Designing an antibody Fv against a TnsD C-terminal domain protein

A tryptophan, set on a helix among charged and polar side chains, was the most distinctive residue of this site. The target was a transposon Tn7 transposition protein TnsD C-terminal domain-containing protein from Gammaproteobacteria, possibly a single domain of it.

Target sequence: MHGIKLNLKPKQLNENLKQRIIRLARLGVHRLRISQVCRIGIGSIEQVIASVSGLVEWRKQCHWESKRRCYRVQVQRYRQRCPDALRRDIKADCNAAFFWLYMNDSDWLELALPPPTAARVRR

Starting Fv: VH: EVQLVESGGGLVQPGKSLKLSCEASGFTLSRHDMHWVRQAPGRGLESVAYISIPIGFAKYADAVKGRFTVSRDNAKNLLFLQMNILKSEDTAMYYCARGPDRLLYWGQGTMVTVSS VL: DIQMTQSPSSLPASLGDRVTINCQASQDIGDLLNWYQQKPGKAPKLLIYYANRLKDGVPSRFSGSGSGRDSSFTISSLESEDIGSYYCQQSYSLPYTFGPGTKLEIK

Here is the predicted structure of the unmutated complex.
């Protein structure tokens, strides 16, 4: 793996290359990797992605779903390892997951957590 | 209270389309993961489609991929299942259900019959 | 997709019997498993989640156990209101697939 040749220019953007960028973007490939593979500047990659209706939002949703799965698994595995853990233990030992789930996926988190230390009256 | 009411079922010929609706009340539909589950007469439950918060990322059972589309109208608190290219094996009671990883709330179902 | 199996498919039983239904997953799902009851003509009703946790309001004669690929559901003493079909469902990976069901019938 040697460096690129001196004075190589990025490829010019044509319809074939735009379609390749779109295919890679739909697969969830990071824009830096697309830039490397296609030899196109990141600004042009972002411009192509933005030109496709709904693709930016779809990619954001895919990243969000990946993060939700990762954090849910962290809490689930902790609970399996530590079946007597209290809510405060999960909050402390799975801190990033706990707070992300609290802000973004709170319905799941509440159902996944053990009951509070003392029984609470539900209304 | 949380309520889910499905509608739009009926008798339809193979190859045709049908759109099911699920009206949610007692909660904001766009804040919850939603599911479509079906049950053929005399048969078991089968997951059909899933739509996630926040924007509506969808997942489908293999049997319906490419033919069915789940969507939402957040302003009207409605969940939809667009069913295209219907087959006789799609004959089932269709339920909408709410739950993140366990289905706590179910509608009464709407019957879809695909027959010539 | 994760394949789920249940045994038995049909279970004739007498009132007061101890009833056990088994569920198997095609891969390790930990304790991420739900059990549902469905009575004829009705929507399913969640009984148990995370393999062994009773949903609030479910009678204590119902219980669940299991981890990994194998789980079981038990009714300690069958009552007439328990007749119906029972389904396991994995909640590990989307789509959250169901078992084929067990029909519980009076002998």
């Amino acid at each position: 793996m040697h460096g690129i040749k001196l004075n190589l220019k990025p490829k010019q953007l044509n319809e074939n290359l735009k379609q390749r960028i779109i295919r890679l973007a739909r697969l969830g490939v990071h824009r830096l990797r697309i830039s490397q593979v296609c030899r196109i500047g990141i600004g042009s990659i972002e411009q192509v992605i933005a030109s496709v209706s709904g693709l930016v939002e779809w990619r954001k949703q895919c990243h969000w779903e990946s993060k939700r799965r990762c954090y849910r698994v962290q809490v689930q595995r902790y609970r399996q390892r530590c079946p007597d853990a209290l809510r405060r233990d999960i909050k402390a030992d799975c801190n990033a997951a706990f707070f992300w789930l609290y802000m973004n996926d709170s319905d799941w988190l509440e159902l996944a957590l053990p009951p509070p230390t003392a029984a609470r009256v539900r209304r | 209270e949380v309520q889910l009411v499905e509608s739009g079922g009926g008798l339809v010929q193979p190859g045709k389309s049908l759109k099911l609706s699920c009206e949610a009340s007692g909660f904001t539909l766009s804040r919850h993961d939603m599911h479509w589950v079906r049950q053929a007469p005399g048969r078991g439950l089968e997951s059909v489609a899933y739509i996630s918060i926040p924007i509506g990322f969808a997942k489908y059972a293999d049997a319906v991929k490419g033919r069915f589309t789940v969507s939402r109208d957040n302003a009207k608190n409605l969940l939809f299942l667009q069913m295209n290219i219907l087959k006789s094996e799609d004959t089932a009671m269709y339920y909408c259900a709410r739950g993140p990883d366990r289905l706590l709330y179910w509608g009464q179902g709407t019957m879809v019959t695909v027959s010539s | 997709d994760i394949q789920m199996t249940q045994s038995p498919s049909s279970l004739p039983a007498s009132l007061g019997d101890r009833v056990t239904i088994n569920c198997q997953a095609s891969q390790d799902i930990g304790d991420l498993l739900n059990w549902y009851q469905q009575k004829p003509g009705k929507a399913p009703k969640l009984l148990i989640y995370y393999a062994n946790r009773l949903k609030d309001g479910v009678p204590s004669r119902f219980s669940g156990s299991g981890s990994g690929r194998d789980s079981s559901f038990t009714i300690s003493s069958l009552e007439s209101e328990d007749i119906g079909s029972y389904y396991c469902q994995q909640s590990y990976s989307l789509p959250y697939t169901f078992g084929p069901g067990t029909k519980l019938e009076i002998k």

Residues were numbered sequentially along each chain, not by an antibody scheme. Every structure and change in binding described here was predicted, and none was measured.

The first design carried heavy D33N/I55S, in CDR-H1 and CDR-H2. The starting Fv had no reliable placement on the target, so neither old residue had known contacts. The variant ranked lower than the start. It could not be placed reliably either, leaving no structural explanation.

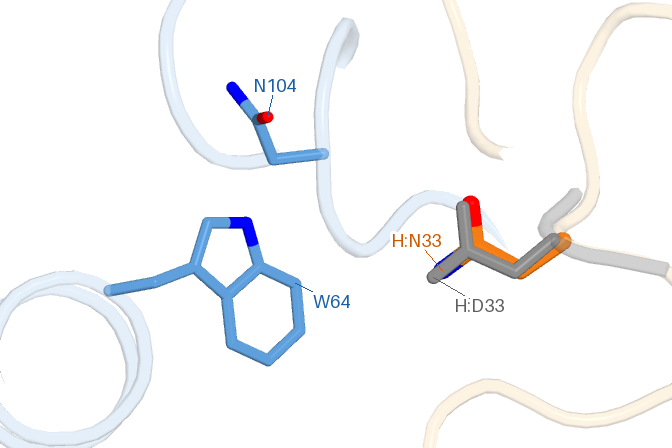
Heavy D33N near target Trp64 and Asn104, with the old binder laid onto the new pose, the old side chain gray, the new one orange and target residues blue. Dashes in these pictures mark polar contacts in a single prediction; the text counts only contacts that most of the models share.

Heavy L104A with light Y50A shortened two bulky side chains in CDR-H3 and CDR-L2, again with no known partners. This design underperformed the start in silico. Its position remained uncertain, so contacts could not say why.

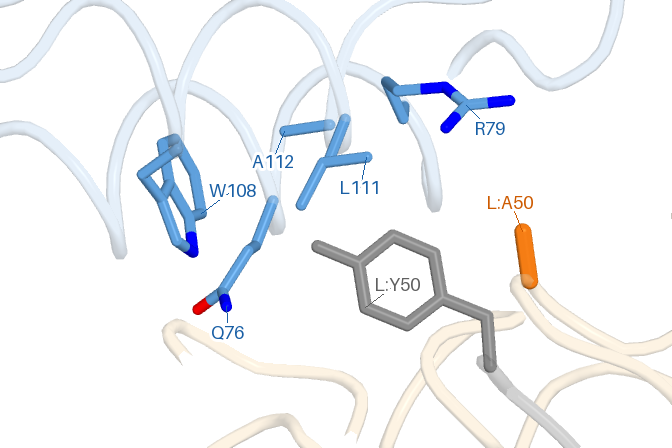
Light Y50A with target Gln76, Arg79, Trp108, Leu111 and Ala112.

Heavy I53V/R102A trimmed a CDR-H2 isoleucine and removed a CDR-H3 positive charge, neither with established contacts. It scored far above the start and became the working design. A defined pose emerged: heavy Val53 packed against target Trp64 and made a backbone hydrogen bond to target Gln61, while heavy Ala102 grazed target Leu111. Losing the arginine may have eased repulsion from target Arg68 and Arg72, or valine may have fitted better, but the two effects were not separated.

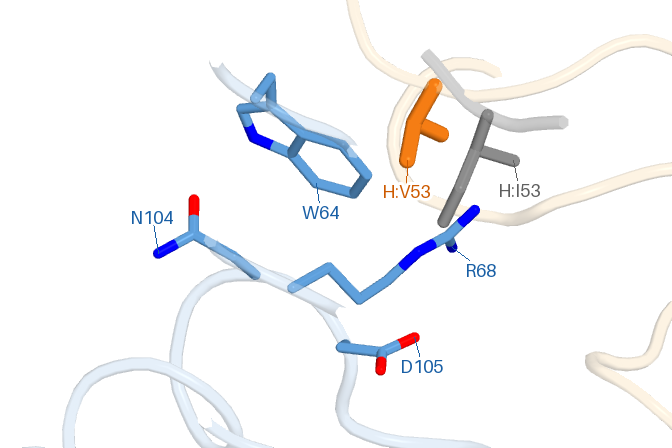
Heavy I53V with target Trp64, Arg68, Asn104 and Asp105.

Next came heavy R31F/G56Y. Arg31 in CDR-H1 had hydrogen-bonded to the backbone of target Met103, and Gly56 in CDR-H2 had brushed target Gln61. The pair was predicted to impair binding. Neither new ring kept a lasting contact, and both the heavy Val53 bond to Gln61 and the packing of heavy Phe57 against target Trp58 disappeared. The added bulk may have shifted CDR-H2.

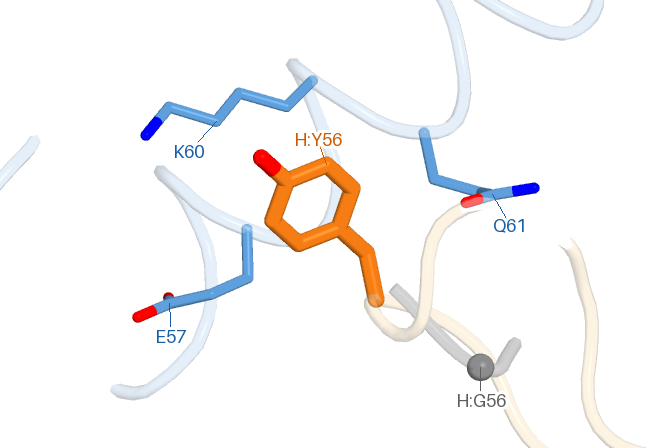
Heavy G56Y with target Glu57, Lys60 and Gln61.

Heavy D33E/D101E lengthened two acidic side chains by one carbon each. Heavy Asp33 had formed a salt bridge with target Arg68, close to the like-charged target Asp105, while Asp101 in CDR-H3 had only skimmed target Arg72, Trp108 and Leu111. The design ranked higher, and both mutations were kept. Glu33 retained the same neighbours, and Glu101 formed a salt bridge with Arg72, plausibly through its longer reach. Heavy Ile55, Phe57 and Arg98 gained packing against target Gln61, Glu57 and Asp107, respectively, although heavy Tyr50 lost a hydrogen bond to Arg68. Either mutation could have contributed.

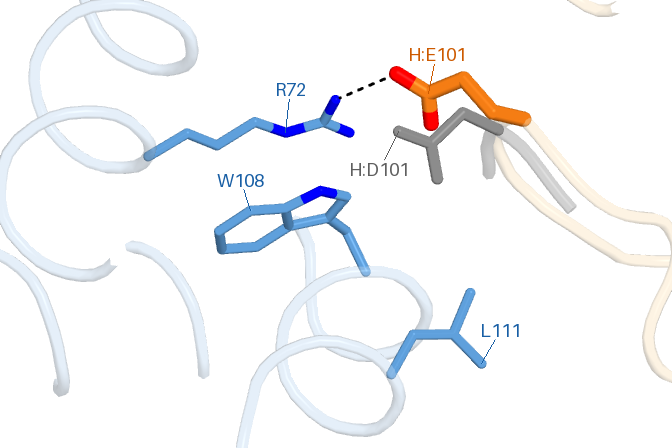
Heavy D101E with target Arg72, Trp108 and Leu111.

Heavy F57L/L104F changed two packing residues. Phe57 had rested against target Glu57, Trp58 and Gln61, and Leu104 against target Asp107 and Leu111. The result scored far below the working design. Leu57 no longer reached Glu57, and Phe104 kept only Leu111. Heavy Arg98 lost its packing with Asp107 and heavy Pro100 with target Trp108, though light Tyr50 picked up that tryptophan. Leucine probably covered less of the helix than the ring had, while a ring at 104 may have unsettled CDR-H3.

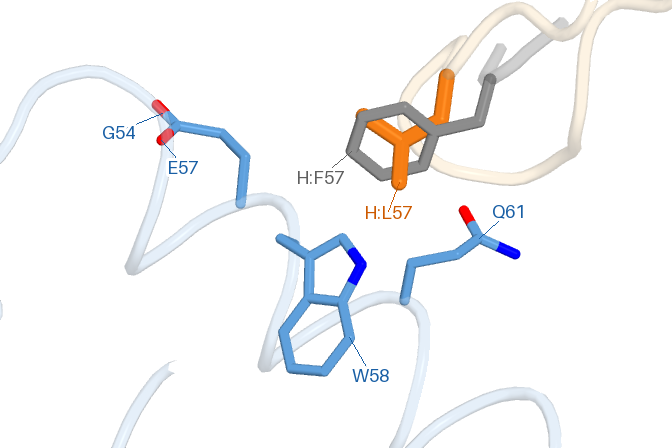
Heavy F57L with target Gly54, Glu57, Trp58 and Gln61.

Heavy E33K/G99R replaced the salt-bridge partner of target Arg68 and a CDR-H3 glycine in faint contact with target Asp107. It ranked far lower, and the complex no longer had a dependable pose. Lysine would have faced Arg68 with a like charge, and arginine may have lacked room at 99, though neither explanation could be checked.

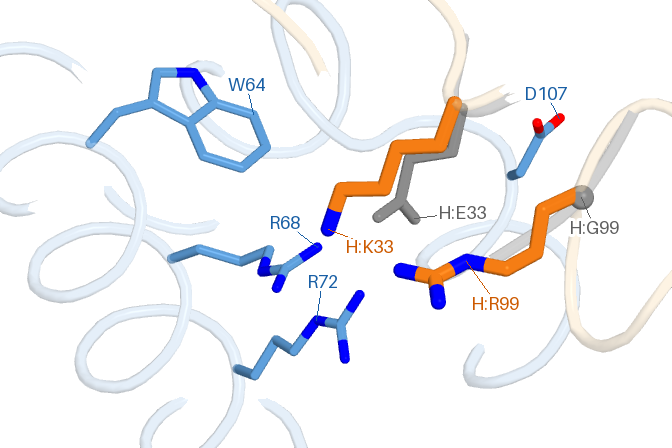
Heavy E33K/G99R laid onto the earlier design's pose, with target Trp64, Arg68, Arg72 and Asp107.

In heavy S52T/G99I, the same glycine was changed along with CDR-H2 Ser52, which had hydrogen-bonded to target Gln61. These mutations were predicted to impair binding severely. Thr52 kept the bond, and Ile99 still only grazed target Asp107. However, heavy Ile55 came away from target Lys60 and heavy Arg98 stopped packing against Asp107, while light Tyr50 gained target Ala112. The branched side chains may have distorted their loops without adding useful contacts of their own.

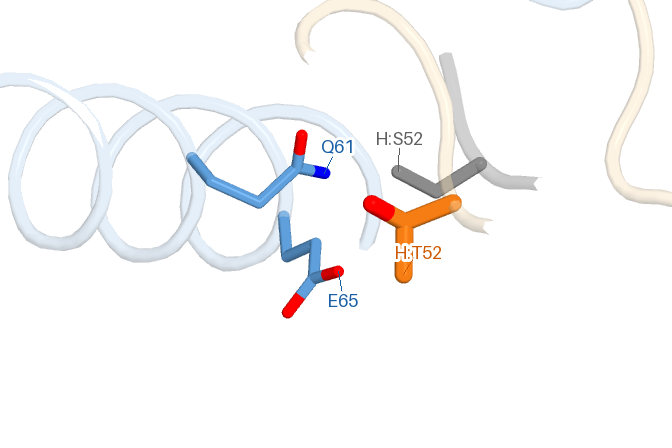
Heavy S52T with target Gln61 and Glu65.

Heavy V53T was paired with light R53K. The valine had engaged target Gln61 and Trp64, and the CDR-L2 arginine had lightly touched target Leu111. This design ranked about level with the working design, which was retained. Heavy Thr53 reproduced both of valine's contacts, probably because the two share a shape. Light Lys53 made no persistent contact, suggesting that the arginine's touch mattered little.

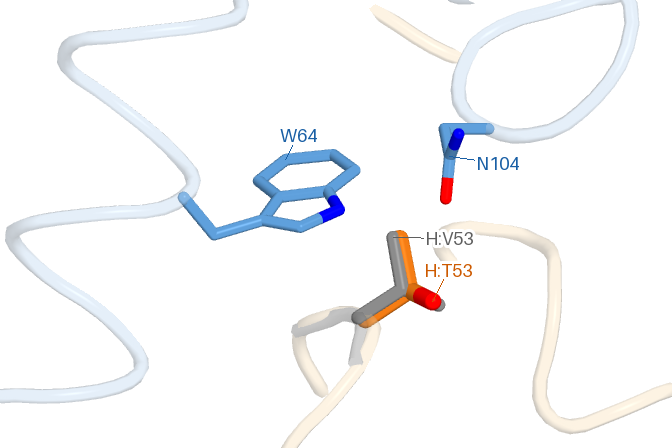
Heavy V53T with target Trp64 and Asn104.

Heavy H32Q/L104F altered a CDR-H1 histidine hydrogen-bonded to target Asp107 and the leucine lying against target Asp107 and Leu111. In silico, it underperformed by a wide margin. No trustworthy pose remained. Both designs containing heavy Phe104 had now fared poorly, which cast suspicion on the ring, but each also carried a second mutation at a contacting residue.

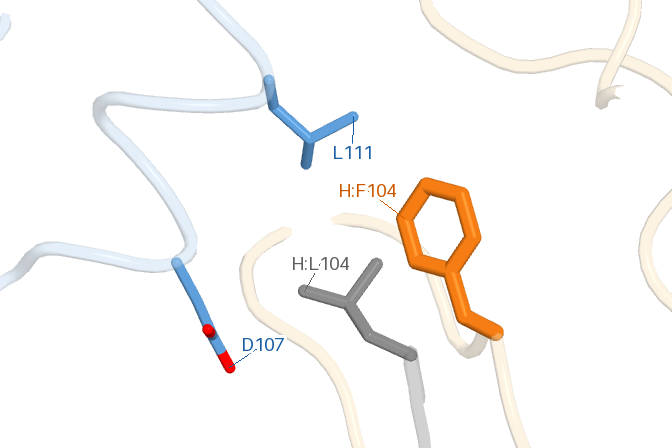
Heavy L104F with target Asp107 and Leu111.

Heavy P54F with light R53H replaced a CDR-H2 proline packed against target Trp64 and the arginine beside target Leu111. The design scored far below the working design. Heavy Phe54 lay against target Lys60 and Gln61 instead of Trp64, and light His53 found no stable partner. Packing was also lost between heavy Phe57 and target Glu57, and between heavy Arg98 and target Asp107. The compact, rigid proline may have held CDR-H2 in a shape suited to the helix.

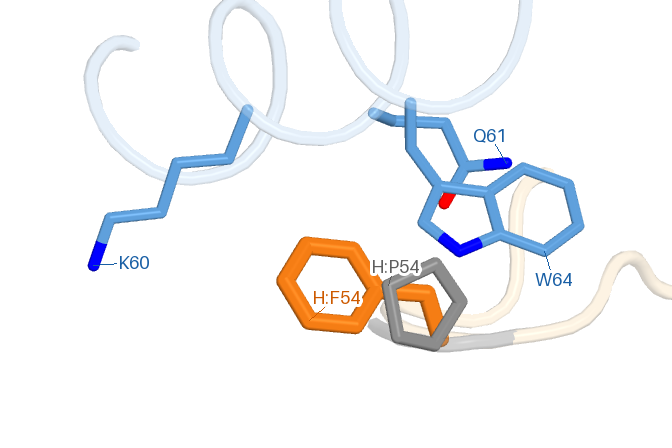
Heavy P54F with target Lys60, Gln61 and Trp64.

Heavy P100S with light R53N changed the same arginine and a CDR-H3 proline that had packed against target Asp107, Trp108 and Leu111. It outperformed the working design in silico and replaced it. Heavy Ser100 hydrogen-bonded to both target Arg68 and Arg72, and light Tyr50 gained packing against Trp108. Light Asn53 held no regular contact. A small hydroxyl side chain plausibly suited the two arginines, although the serine was never tested alone.

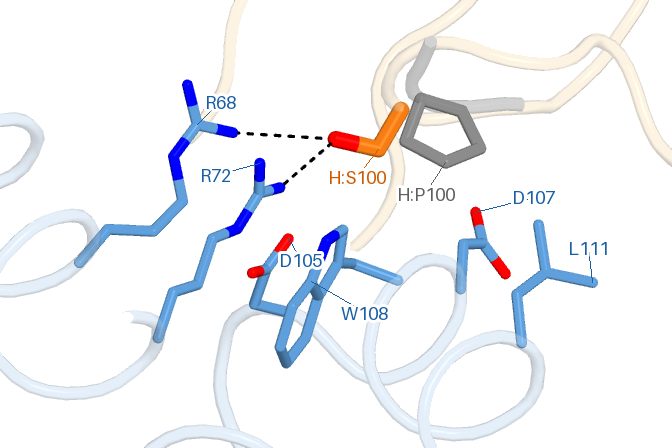
Heavy P100S with target Arg68, Arg72, Asp105, Asp107, Trp108 and Leu111.

Heavy E33D/V53I restored two starting residues. Glu33 had been paired with target Arg68, and Val53 had contacted target Gln61 and Trp64. The reversion ranked far lower. Asp33 now scarcely reached Arg68, and although Ile53 kept valine's contacts, heavy Ile55 lost its packing against Gln61. Aspartate had made the salt bridge earlier, so glutamate's length may have mattered mainly in the altered interface, or the larger isoleucine may have nudged the loops.

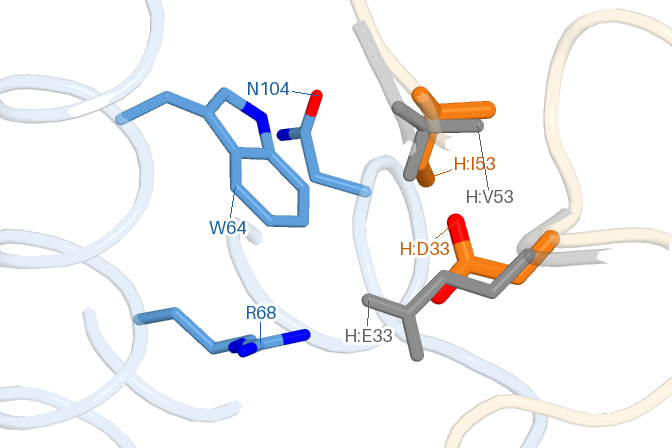
Heavy E33D/V53I with target Trp64, Arg68 and Asn104.

Heavy P54E/A102G replaced the proline on target Trp64 and the alanine at the edge of target Leu111. It was predicted to impair binding greatly, and the Fv could no longer be placed with confidence. Both mutations could have loosened their loops, and glutamate was probably a poor substitute for proline against an aromatic ring.

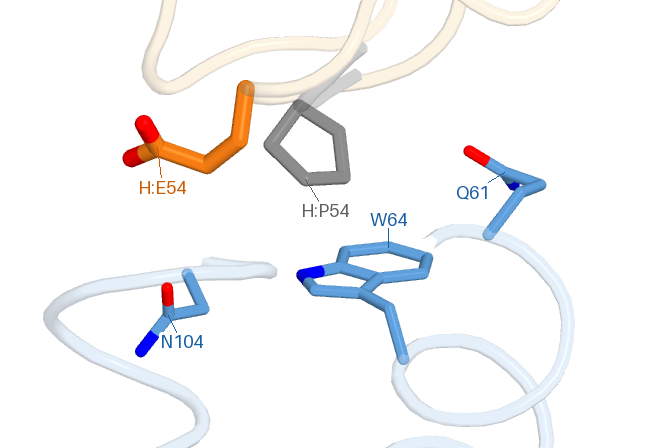
Heavy P54E with target Gln61, Trp64 and Asn104.

The best design overall carried heavy D33E/I53V/P100S/D101E/R102A and light R53N. It ranked far higher than the start, and its interface was predicted with moderate confidence.

Final Fv: VH: EVQLVESGGGLVQPGKSLKLSCEASGFTLSRHEMHWVRQAPGRGLESVAYISVPIGFAKYADAVKGRFTVSRDNAKNLLFLQMNILKSEDTAMYYCARGSEALLYWGQGTMVTVSS VL: DIQMTQSPSSLPASLGDRVTINCQASQDIGDLLNWYQQKPGKAPKLLIYYANNLKDGVPSRFSGSGSGRDSSFTISSLESEDIGSYYCQQSYSLPYTFGPGTKLEIK

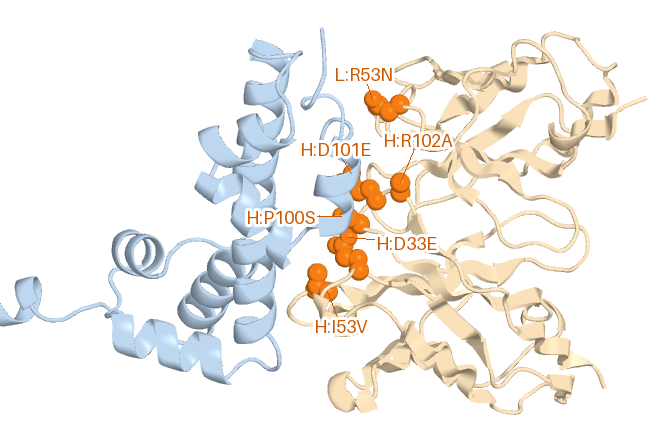
The final complex, with the target pale blue, the binder pale orange and side chains that differ from the start as orange spheres.

The predictions favored acidic and small polar side chains facing the target's two arginines: heavy Glu33 at Arg68, heavy Glu101 at Arg72, and heavy Ser100 bonding to both. Along the target helix from Glu57 to Trp64, they favored a closely fitting heavy CDR-H2. Ser52 and the backbones of residues 53 and 55 bonded to target Gln61, a valine or threonine at 53 and a proline at 54 met target Trp64, and Ile55 and the Phe57 ring covered the adjoining surface.

Target Asp107 was held by a hydrogen bond from heavy His32, a salt bridge from heavy Arg98 and packing from heavy Leu104, which also met target Leu111. Light Tyr49 and Tyr50 added packing and hydrogen bonds at target Leu111 and Trp108, respectively. The predictions disfavored designs with positive charge at heavy 33, 99 or 102, bulky replacements for heavy Gly56 or Gly99, a ring at heavy 104, or the loss of heavy Pro54 or Phe57. Because every mutation was tested with a partner, each of these preferences remained an inference.